A phenylalanine sits on a strand of this target, and several loops of the binder close in around it. The target is a cold shock domain-containing protein from Pseudomonas, of a family best known for binding nucleic acids. The binder is a nanobody, a single antibody domain that makes its contacts through three loops, CDR1 to CDR3. Every verdict on binding below is inferred from predicted structures; nothing here has been measured.

Target sequence: MVTGTVIFFNGESGLIRPEAGGDDISVSGTEIQGPGDKVLTEGQRVSYEPVLDPISKTLVATKVTPI

Starting nanobody sequence: QVQLVETGGGLVQTGGSLRLSCKASGRTESIDVLGWFRQAPGKERDFVAKILVENGRTTYADSVKGRFTISRDNASNMVYLLMNNLKPEDTAVYYCAAIASIGISKYGIIFRWYWGQGTQVTVSS

Co-folded model of the target and the binder:
């Protein structure tokens, strides 16, 4: 699943709640695509590509695009 | 590693007030968000209130706005939920919750939820 809602963002990093369910997934401002600031707003709907982080063994959001 | 312990639950009459407390311990410097959730019997755990550590910004569920107040004491790692004008619908187990960083990947900071054990609040009619 590739869409979700931002539930928290501290100006640099945050969490996305996947629309299809499952665990919340981390996002960095450096992964935000498109023009403008590298920040997200709580409640903002995004698309993303989940990638497994091998150290933490958790999915993280990459290529995050506001929709 | 963050530990959260709630206190202050109990029985209160409709219209009454109660203050819940939550003590955070462990890697408390990694905490970015503190908050409260509640779970009534047979229902899913629902968001109640949260506070951002960075700037103190608060967010409340619509059902509690104007009645509940979340606050935090930075020095003591305490977070509080002041509940006024309580209603029978507020009856639930209340959970303290935190979002904290657990490390850094090449994709940025990794966050995780942490939960307390819960404290029962019962509002009698």
């Amino acid at each position: 699943m590739v869409t979700g809602t931002v539930i928290f963002f501290n100006g640099e990093s945050g969490l996305i709640r996947p629309e299809a369910g499952g665990d919340d997934i981390s996002v960095s401002g450096t992964e935000i695509q498109g023009p403008g600031d590298k920040v997200l707003t709580e409640g903002q709907r995004v698309s993303y590509e989940p990638v497994l982080d091998p150290i933490s063994k958790t999915l993280v959001a990459t290529k995050v695009t506001p929709i | 590693q963050v530990q959260l312990v709630e206190t202050g639950g109990g029985l209160v009459q409709t219209g009454g007030s109660l203050r819940l407390s939550c003590k955070a311990s462990g890697r408390t410097e990694s905490i970015d968000v503190l908050g409260w959730f509640r779970q009534a019997p047979g229902k899913e755990r629902d968001f109640v209130a949260k506070i951002l550590v960075e700037n103190g910004r608060t967010t409340y569920a619509d059902s509690v706005k104007g009645r509940f107040t979340i606050s935090r004491d930075n020095a003591s790692n305490m977070v509080y939920l002041l509940m006024n004008n309580l209603k029978p619908e507020d009856t639930a187990v209340y959970y303290c919750a935190a979002i904290a960083s657990i490390g850094i990947s090449k994709y940025g900071i990794i966050f995780r939820w942490y939960w307390g054990q819960g404290t029962q609040v019962t509002v009698s009619s």

Residues are numbered sequentially along each chain. The phenylalanine is the target's Phe8. In the starting model, the binder's Asp32 and Val33 (CDR1) and Ile99 and Phe111 (CDR3) all press against it. Around that center, the binder's Lys50 (CDR2) forms a salt bridge with the target's Glu42 and hydrogen-bonds to the backbone of Ile7. The binder's Trp113 covers Ile7 and hydrogen-bonds to Asp24. Further along CDR3, the binder's Tyr107 lies on the target's Val51, Val60 and Thr62.

Each mutant below changes one or two residues of the working design, the best version so far, and replaces it only if it is predicted to bind better.

## Leucine 105 and lysine 107

Could I trouble you to assess whether serine 105 to leucine, together with tyrosine 107 to lysine, turns this nanobody into a better or a worse binder? A worse binder, by prediction, so the starting design stays.

In the working design, Ser105 only grazes the target's Asp53, while Tyr107 rests on Val51, Val60 and Thr62. In the mutant, neither new side chain has a reliably modelled place on the target. Lysine probably suits that mostly nonpolar patch less well than an aromatic ring, but the two edits came together and can't be judged apart.

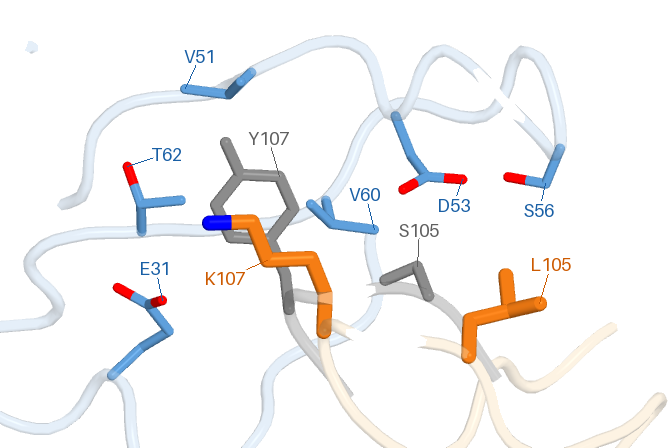
Serine 105 to leucine and tyrosine 107 to lysine (old side chains gray, new ones orange), with the target's Glu31, Val51, Asp53, Ser56, Val60 and Thr62 in blue. These views use one predicted model apiece and draw its polar contacts as dashes; the discussion ignores those that don't recur across predictions.

## Aspartate 54

Would the glutamate 54 to aspartate mutant be preferred over the working design for engaging the target? No; the two are predicted to bind about equally well, and the working design is kept.

Glu54, in CDR2, has only a glancing contact with the target's Asn10. Aspartate carries the same charge on a shorter side chain, and it makes no lasting contact at all. Little was there to lose, which probably explains the small effect.

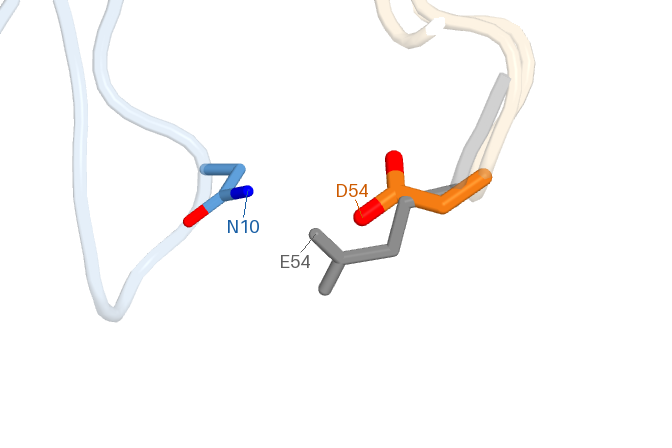
Glutamate 54 to aspartate, near the target's Asn10.

## Histidine 107 and methionine 110

Can I order tyrosine 107 to histidine plus isoleucine 110 to methionine without worrying about losing binding? Yes, binding is predicted to hold steady, though with no gain to carry forward.

His107 keeps Val60 and Thr62, gives up Val51, and picks up a hydrogen bond to the target's Glu31. Met110 reaches Asp53, Ser56, Thr58 and Val60 more firmly than isoleucine did, while the unedited Ile109 loses its contact with Ser13. These gains and losses may roughly cancel, but the pair doesn't show what either edit does alone.

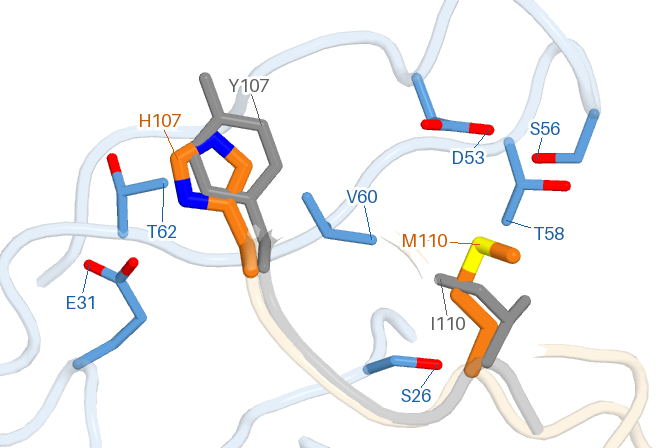
Tyrosine 107 to histidine and isoleucine 110 to methionine, with the target's Ser26, Glu31, Asp53, Ser56, Thr58, Val60 and Thr62.

## Glycine 112

Could you tell me whether arginine 112 to glycine makes this a better or a worse binder? A better binder, the models suggest, and the edit joins the working design.

The contacts don't explain why. Arg112 merely brushes the target's Thr58, and glycine, having no side chain, doesn't touch the target steadily. Ile109 also loses its contact with Ser13. The most the models support is that the large, charged arginine was contributing little here.

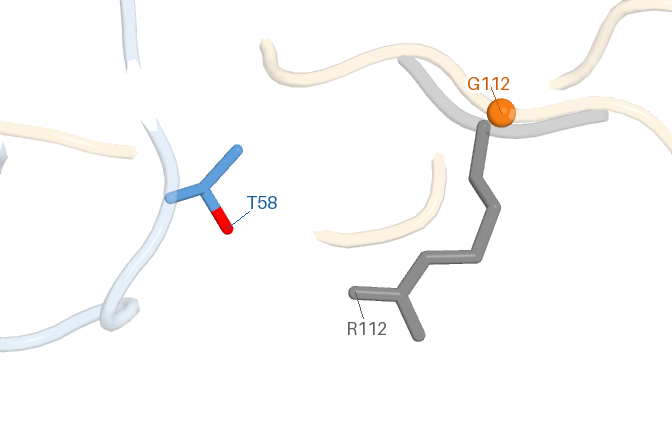
Arginine 112 to glycine, near the target's Thr58.

## Arginine 32

Would the aspartate 32 to arginine mutant be preferred over the working design? No, the working design is predicted to bind better, and it stays.

Asp32 sits in CDR1 against the target's Phe8. Arginine, longer and of opposite charge, still lies against Phe8, and no other contact is seen to change. The contacts therefore leave the drop unexplained.

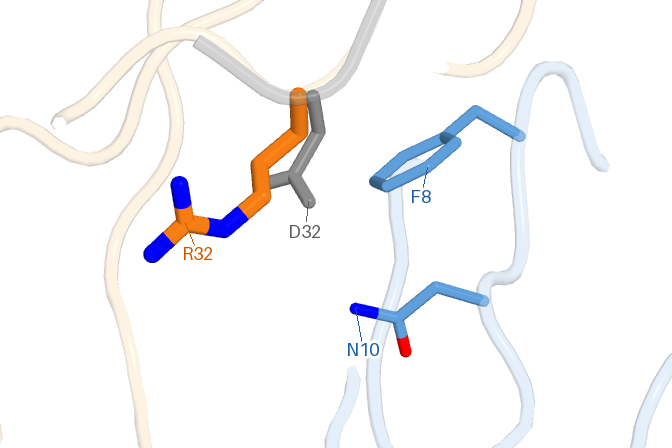
Aspartate 32 to arginine, with the target's Phe8 and Asn10.

## Phenylalanine 99

Can I order isoleucine 99 to phenylalanine and expect binding to survive? No, binding is predicted to fall sharply, so the edit is dropped.

Ile99 nestles against the target's Phe8 and Leu15, at the center of the site. Phenylalanine is nonpolar too, yet the model finds no dependable position for it. The likely problem is size: a flat ring takes up more room than isoleucine's compact branched chain.

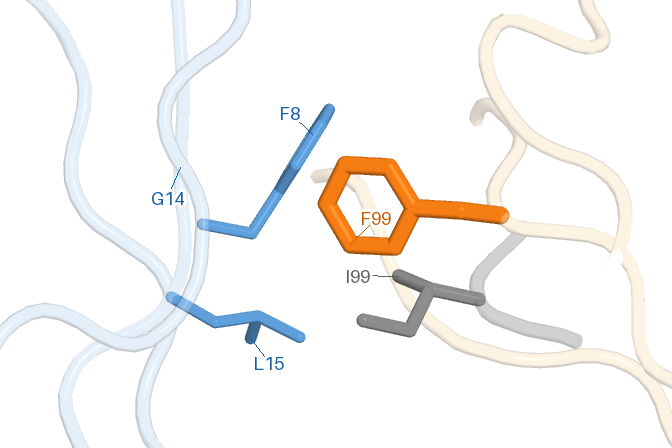
Isoleucine 99 to phenylalanine, with the target's Phe8, Gly14 and Leu15.

## Asparagine 105

Does serine 105 to asparagine, now made alone, give a better or a worse binder? A worse one, by prediction, and serine is kept.

In the current working design, Ser105 rests against the target's Asp53. Asparagine keeps that contact and adds hydrogen bonds to Asp53 and Ser56, which looks like an improvement on paper. The contacts don't account for the loss, and the mutant is a reminder that extra hydrogen bonds don't guarantee a better prediction.

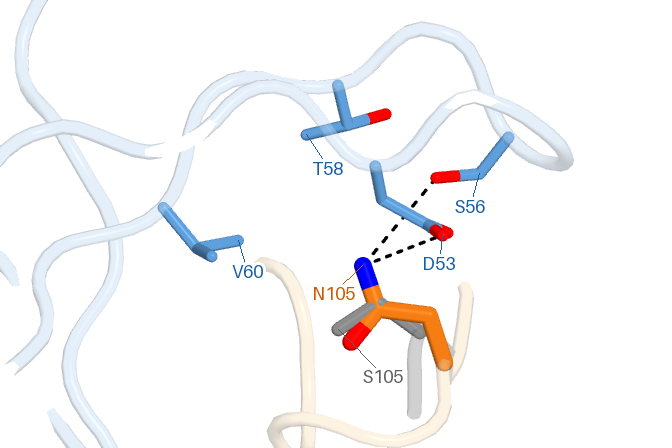
Serine 105 to asparagine, with the target's Asp53, Ser56, Thr58 and Val60.

## Histidine 107

Would tyrosine 107 to histidine, this time without the methionine, be chosen over the working design? No, the working design is expected to bind better, and tyrosine stays.

Histidine again hydrogen-bonds to the target's Glu31 and keeps Val60 and Thr62, and again it loses Val51. Its ring is smaller and more polar than tyrosine's, so it probably covers this patch less well. The earlier pair came out level, but it was built on a design that still had Arg112, so methionine can't be credited with a rescue.

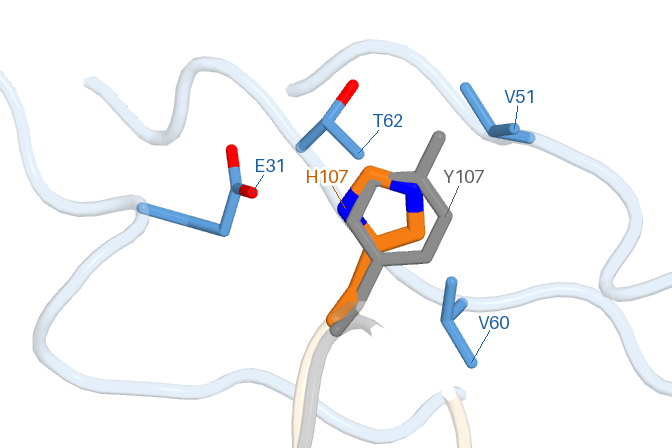
Tyrosine 107 to histidine, with the target's Glu31, Val51, Val60 and Thr62.

## Serine 50

Can I order lysine 50 to serine without risking the binding? No, a large loss is predicted, and lysine stays.

Lys50 pairs its positive charge with the target's Glu42, and its side chain hydrogen-bonds to the backbone of Ile7. Serine is short and uncharged, so it can't form that salt bridge, and the model no longer places it on the target with any certainty. Losing the charge pair is the likeliest reason for the drop.

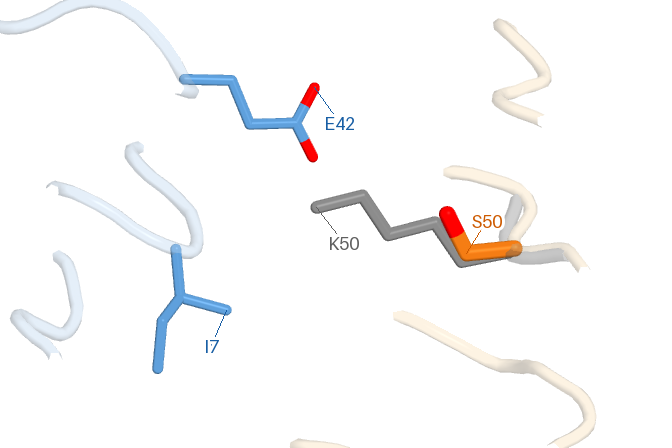
Lysine 50 to serine, with the target's Ile7 and Glu42.

## Lysine 99

Is the isoleucine 99 to lysine mutant a better or a worse binder? Much worse, according to the models, so isoleucine remains.

The pocket is the same one, formed by the target's Phe8 and Leu15, but now the incoming side chain is long and charged. Its position can't be modelled reliably. A positive charge probably pays a price for being buried between two nonpolar side chains that offer it no partner.

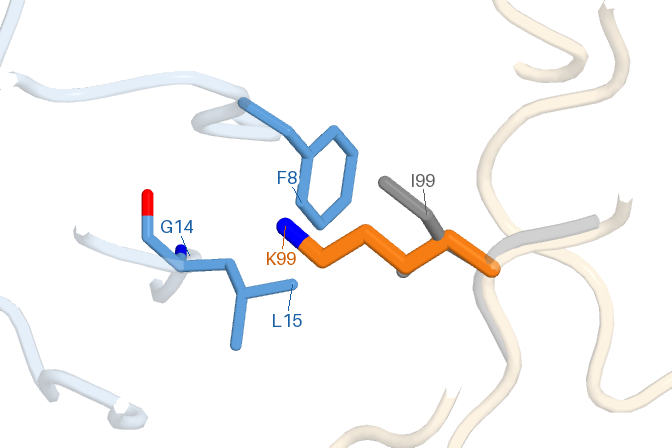
Isoleucine 99 to lysine, laid onto the earlier design's pose, with the target's Phe8, Gly14 and Leu15.

## Aspartate 105 and valine 110

Would a mutant with serine 105 to aspartate and isoleucine 110 to valine be preferred for engaging the target? No, the working design is predicted to bind far better, and neither edit is kept.

Ser105 lies against the target's Asp53, and Ile110 skims Ser26, Ser56, Thr58 and Val60. Neither replacement settles into a trustworthy position. An aspartate facing Asp53 would set two negative charges against each other, a plausible cause, though the valine edit can't be cleared of blame.

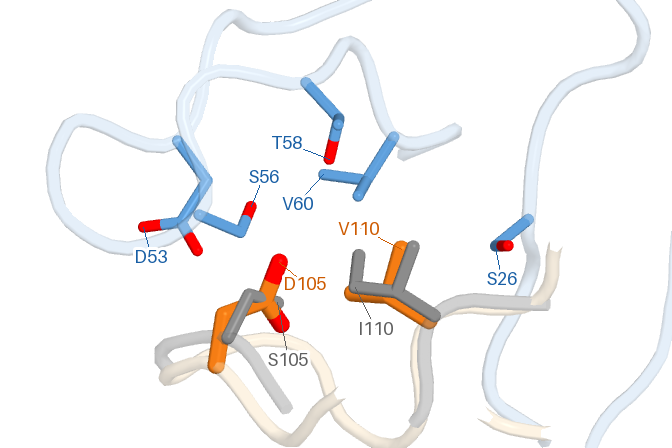
Serine 105 to aspartate and isoleucine 110 to valine, with the target's Ser26, Asp53, Ser56, Thr58 and Val60.

## Serine 111

Can I order phenylalanine 111 to serine without worrying about binding? Yes, binding is predicted to improve, and the edit is carried forward.

Phe111 spreads over the target's Phe8, Ser13, Gly14 and Leu15, and its backbone hydrogen-bonds to Ser26. Serine gives up Phe8 but keeps Gly14, Leu15 and the backbone bond, and adds a hydrogen bond to Ser13. Nearby, Ile109 regains Ser13, Asp32 reaches Asn10, and the backbone of Tyr107 bonds to Thr30, while Lys50 loses its bond to the Ile7 backbone. A smaller, polar side chain may simply let its neighbors sit closer.

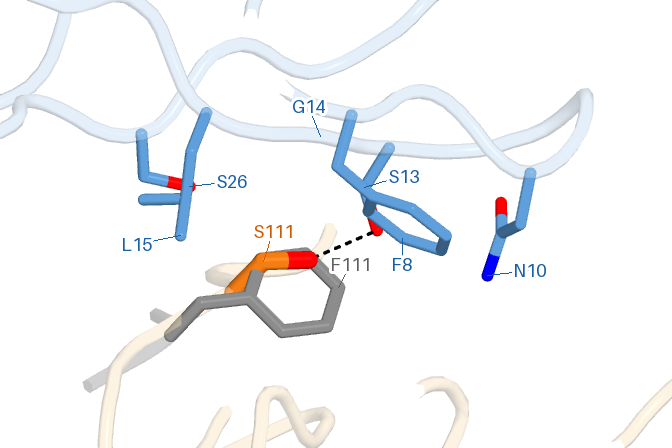
Phenylalanine 111 to serine, with the target's Phe8, Asn10, Ser13, Gly14, Leu15 and Ser26.

## Isoleucine 111 and lysine 113

Do serine 111 to isoleucine and tryptophan 113 to lysine together make a better or a worse binder? A worse one, by prediction, and the working design is unchanged.

Ile111 recovers contact with the target's Phe8 but loses serine's side-chain bond to Ser13. Lys113 forms a salt bridge with Asp24, yet it gives up tryptophan's cover of Ile7 and brings its positive charge near the target's Arg17. That repulsion may contribute, but the paired edits can't be separated.

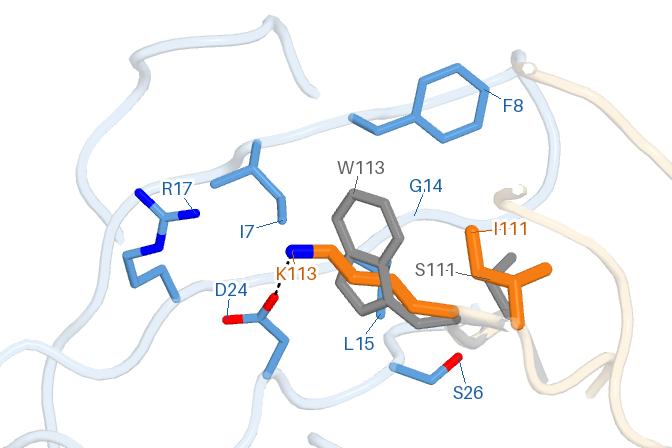
Serine 111 to isoleucine and tryptophan 113 to lysine, with the target's Ile7, Phe8, Gly14, Leu15, Arg17, Asp24 and Ser26.

## Tyrosine 32 and arginine 104

Would the mutant with aspartate 32 to tyrosine and isoleucine 104 to arginine be preferred over the working design? Yes, it is predicted to bind better, and both edits are carried forward.

Asp32 touches the target's Phe8 and Asn10 and hydrogen-bonds to Asn10. Tyrosine keeps only Phe8, where one aromatic ring now meets another. Arg104 lightly touches Asp53, Ile55 and Ser56, where isoleucine grazed Ile55 alone. Aromatic contact with Phe8 may help, as may a positive charge near Asp53, but this mutant doesn't say which edit matters.

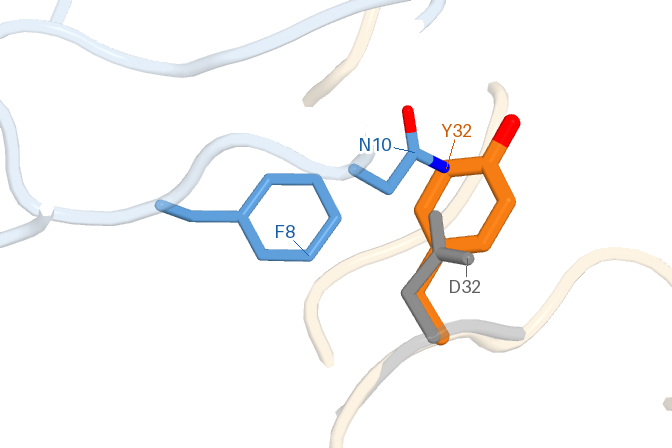
Aspartate 32 to tyrosine, with the target's Phe8 and Asn10.

## Histidine 109

Can I order isoleucine 109 to histidine and keep the binding? No, binding is predicted to drop, so isoleucine stays.

Ile109 lies against the target's Glu12 and Ser13, and its backbone hydrogen-bonds to Ser13 and Ser28. Histidine keeps only Glu12, and the backbone of neighboring Ser111 also loses its bond to Ser13. The polar ring seems to fit less well here, and the loop's backbone contacts go with it.

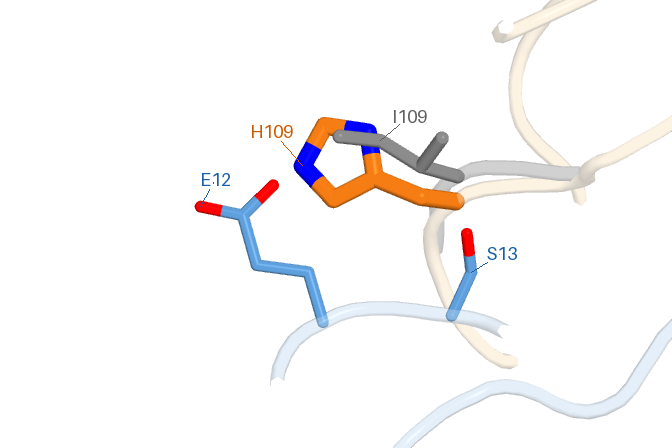
Isoleucine 109 to histidine, with the target's Glu12 and Ser13.

## Serine 32

Does tyrosine 32 to serine make a better or a worse binder? A worse one, the models indicate, and tyrosine is retained.

Serine still touches the target's Phe8 and even gains a hydrogen bond to Asn10. It lacks tyrosine's broad ring, though, which probably matters more beside Phe8. Elsewhere, Ser111 loses Leu15, and a backbone bond to Ser28 passes from Ile109 to Tyr107.

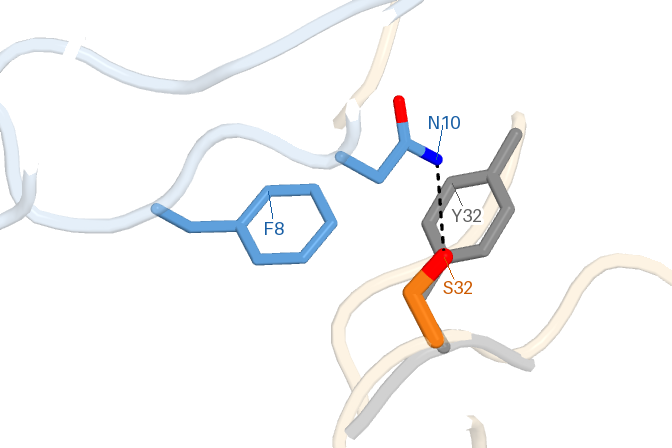
Tyrosine 32 to serine, with the target's Phe8 and Asn10.

## Tyrosines 105 and 112

Would serine 105 to tyrosine with glycine 112 to tyrosine be the better choice for engaging the target? No, the working design is predicted to bind better, and it stands.

Tyr105 covers Asp53, Ile55 and Ser56, more of the target than serine did, and Tyr112 only skims Leu15, much like the glycine. Tyr107 gains Val51 and Asp53 but loses its backbone bond to Thr30. On balance contact grows, so the contacts don't explain the poorer prediction, and the two edits can't be told apart.

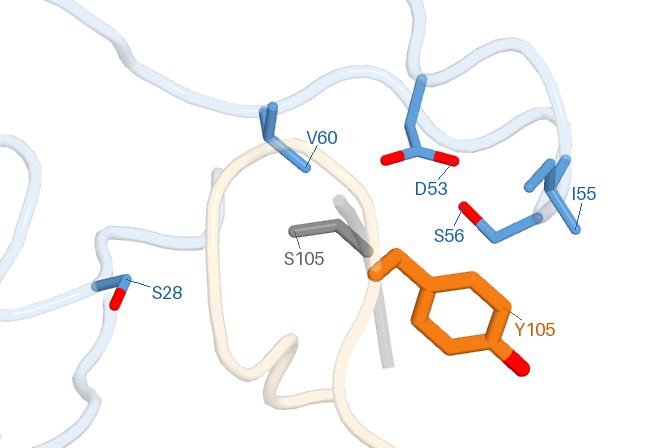
Serine 105 to tyrosine, with the target's Ser28, Asp53, Ile55, Ser56 and Val60.

## Tyrosine 113

Can I order tryptophan 113 to tyrosine without losing binding? No, a loss is predicted, and tryptophan stays.

Tyrosine preserves the contacts with the target's Leu15 and Asp24, including the hydrogen bond to Asp24, but no longer reaches Ile7. Its smaller ring is the likely reason.

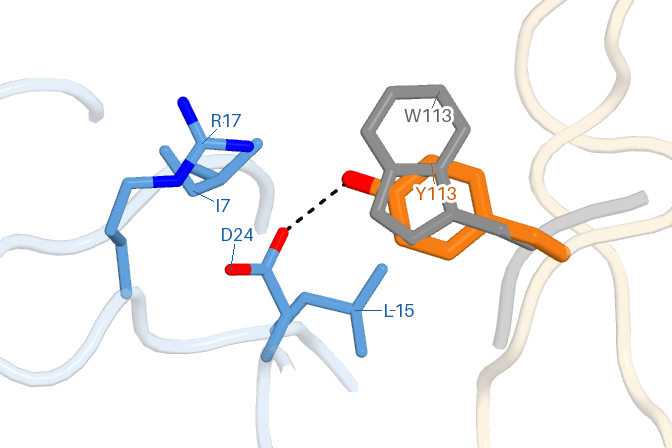
Tryptophan 113 to tyrosine, with the target's Ile7, Leu15, Arg17 and Asp24.

## The design that emerges

The best design overall is the one that gained tyrosine 32 and arginine 104, on top of glycine 112 and serine 111. It is predicted to bind far better than the starting nanobody.

Final nanobody sequence: QVQLVETGGGLVQTGGSLRLSCKASGRTESIYVLGWFRQAPGKERDFVAKILVENGRTTYADSVKGRFTISRDNASNMVYLLMNNLKPEDTAVYYCAAIASIGRSKYGIISGWYWGQGTQVTVSS

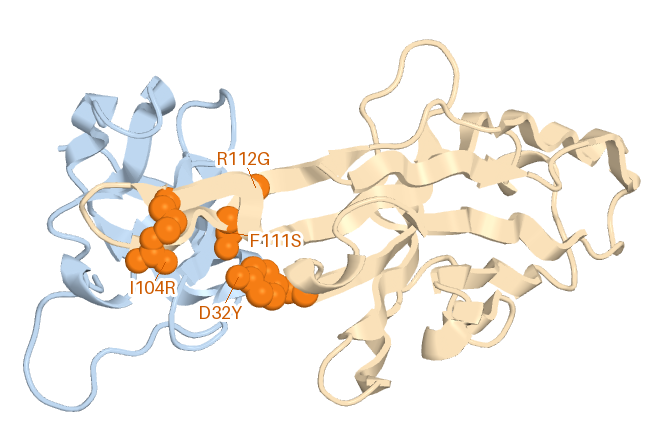
The whole final complex, with the target in pale blue, the binder in pale orange, and the side chains that differ from the start as orange spheres.

## What this target wants from a binder

The predictions favor a compact, nonpolar side chain at the center, against the target's Phe8 and Leu15. Isoleucine 99 fills that role, and both a larger ring and a charge there cost heavily. They also favor a positive charge at position 50 to pair with Glu42, and a tryptophan at 113, wide enough to cover Ile7 while bonding to Asp24.

Along CDR3, tyrosine 107 suits the patch around Val60 and Thr62, and isoleucine 109 suits Glu12 and Ser13. Histidine alone is predicted to be worse at either place. At 111, small, polar serine is favored over phenylalanine; isoleucine also fared worse, but only alongside a second edit. At 112, glycine is favored over arginine.

At 32, tyrosine beats serine beside Phe8, while its advantage over aspartate is less certain because arginine 104 arrived with it. At 105, serine outdoes asparagine, and the other replacements, all tested in pairs, did no better. An acid there is best avoided so close to Asp53.

The broader lesson is to match size and charge to each spot before counting contacts: several mutants gained hydrogen bonds or surface and were still predicted to bind less well.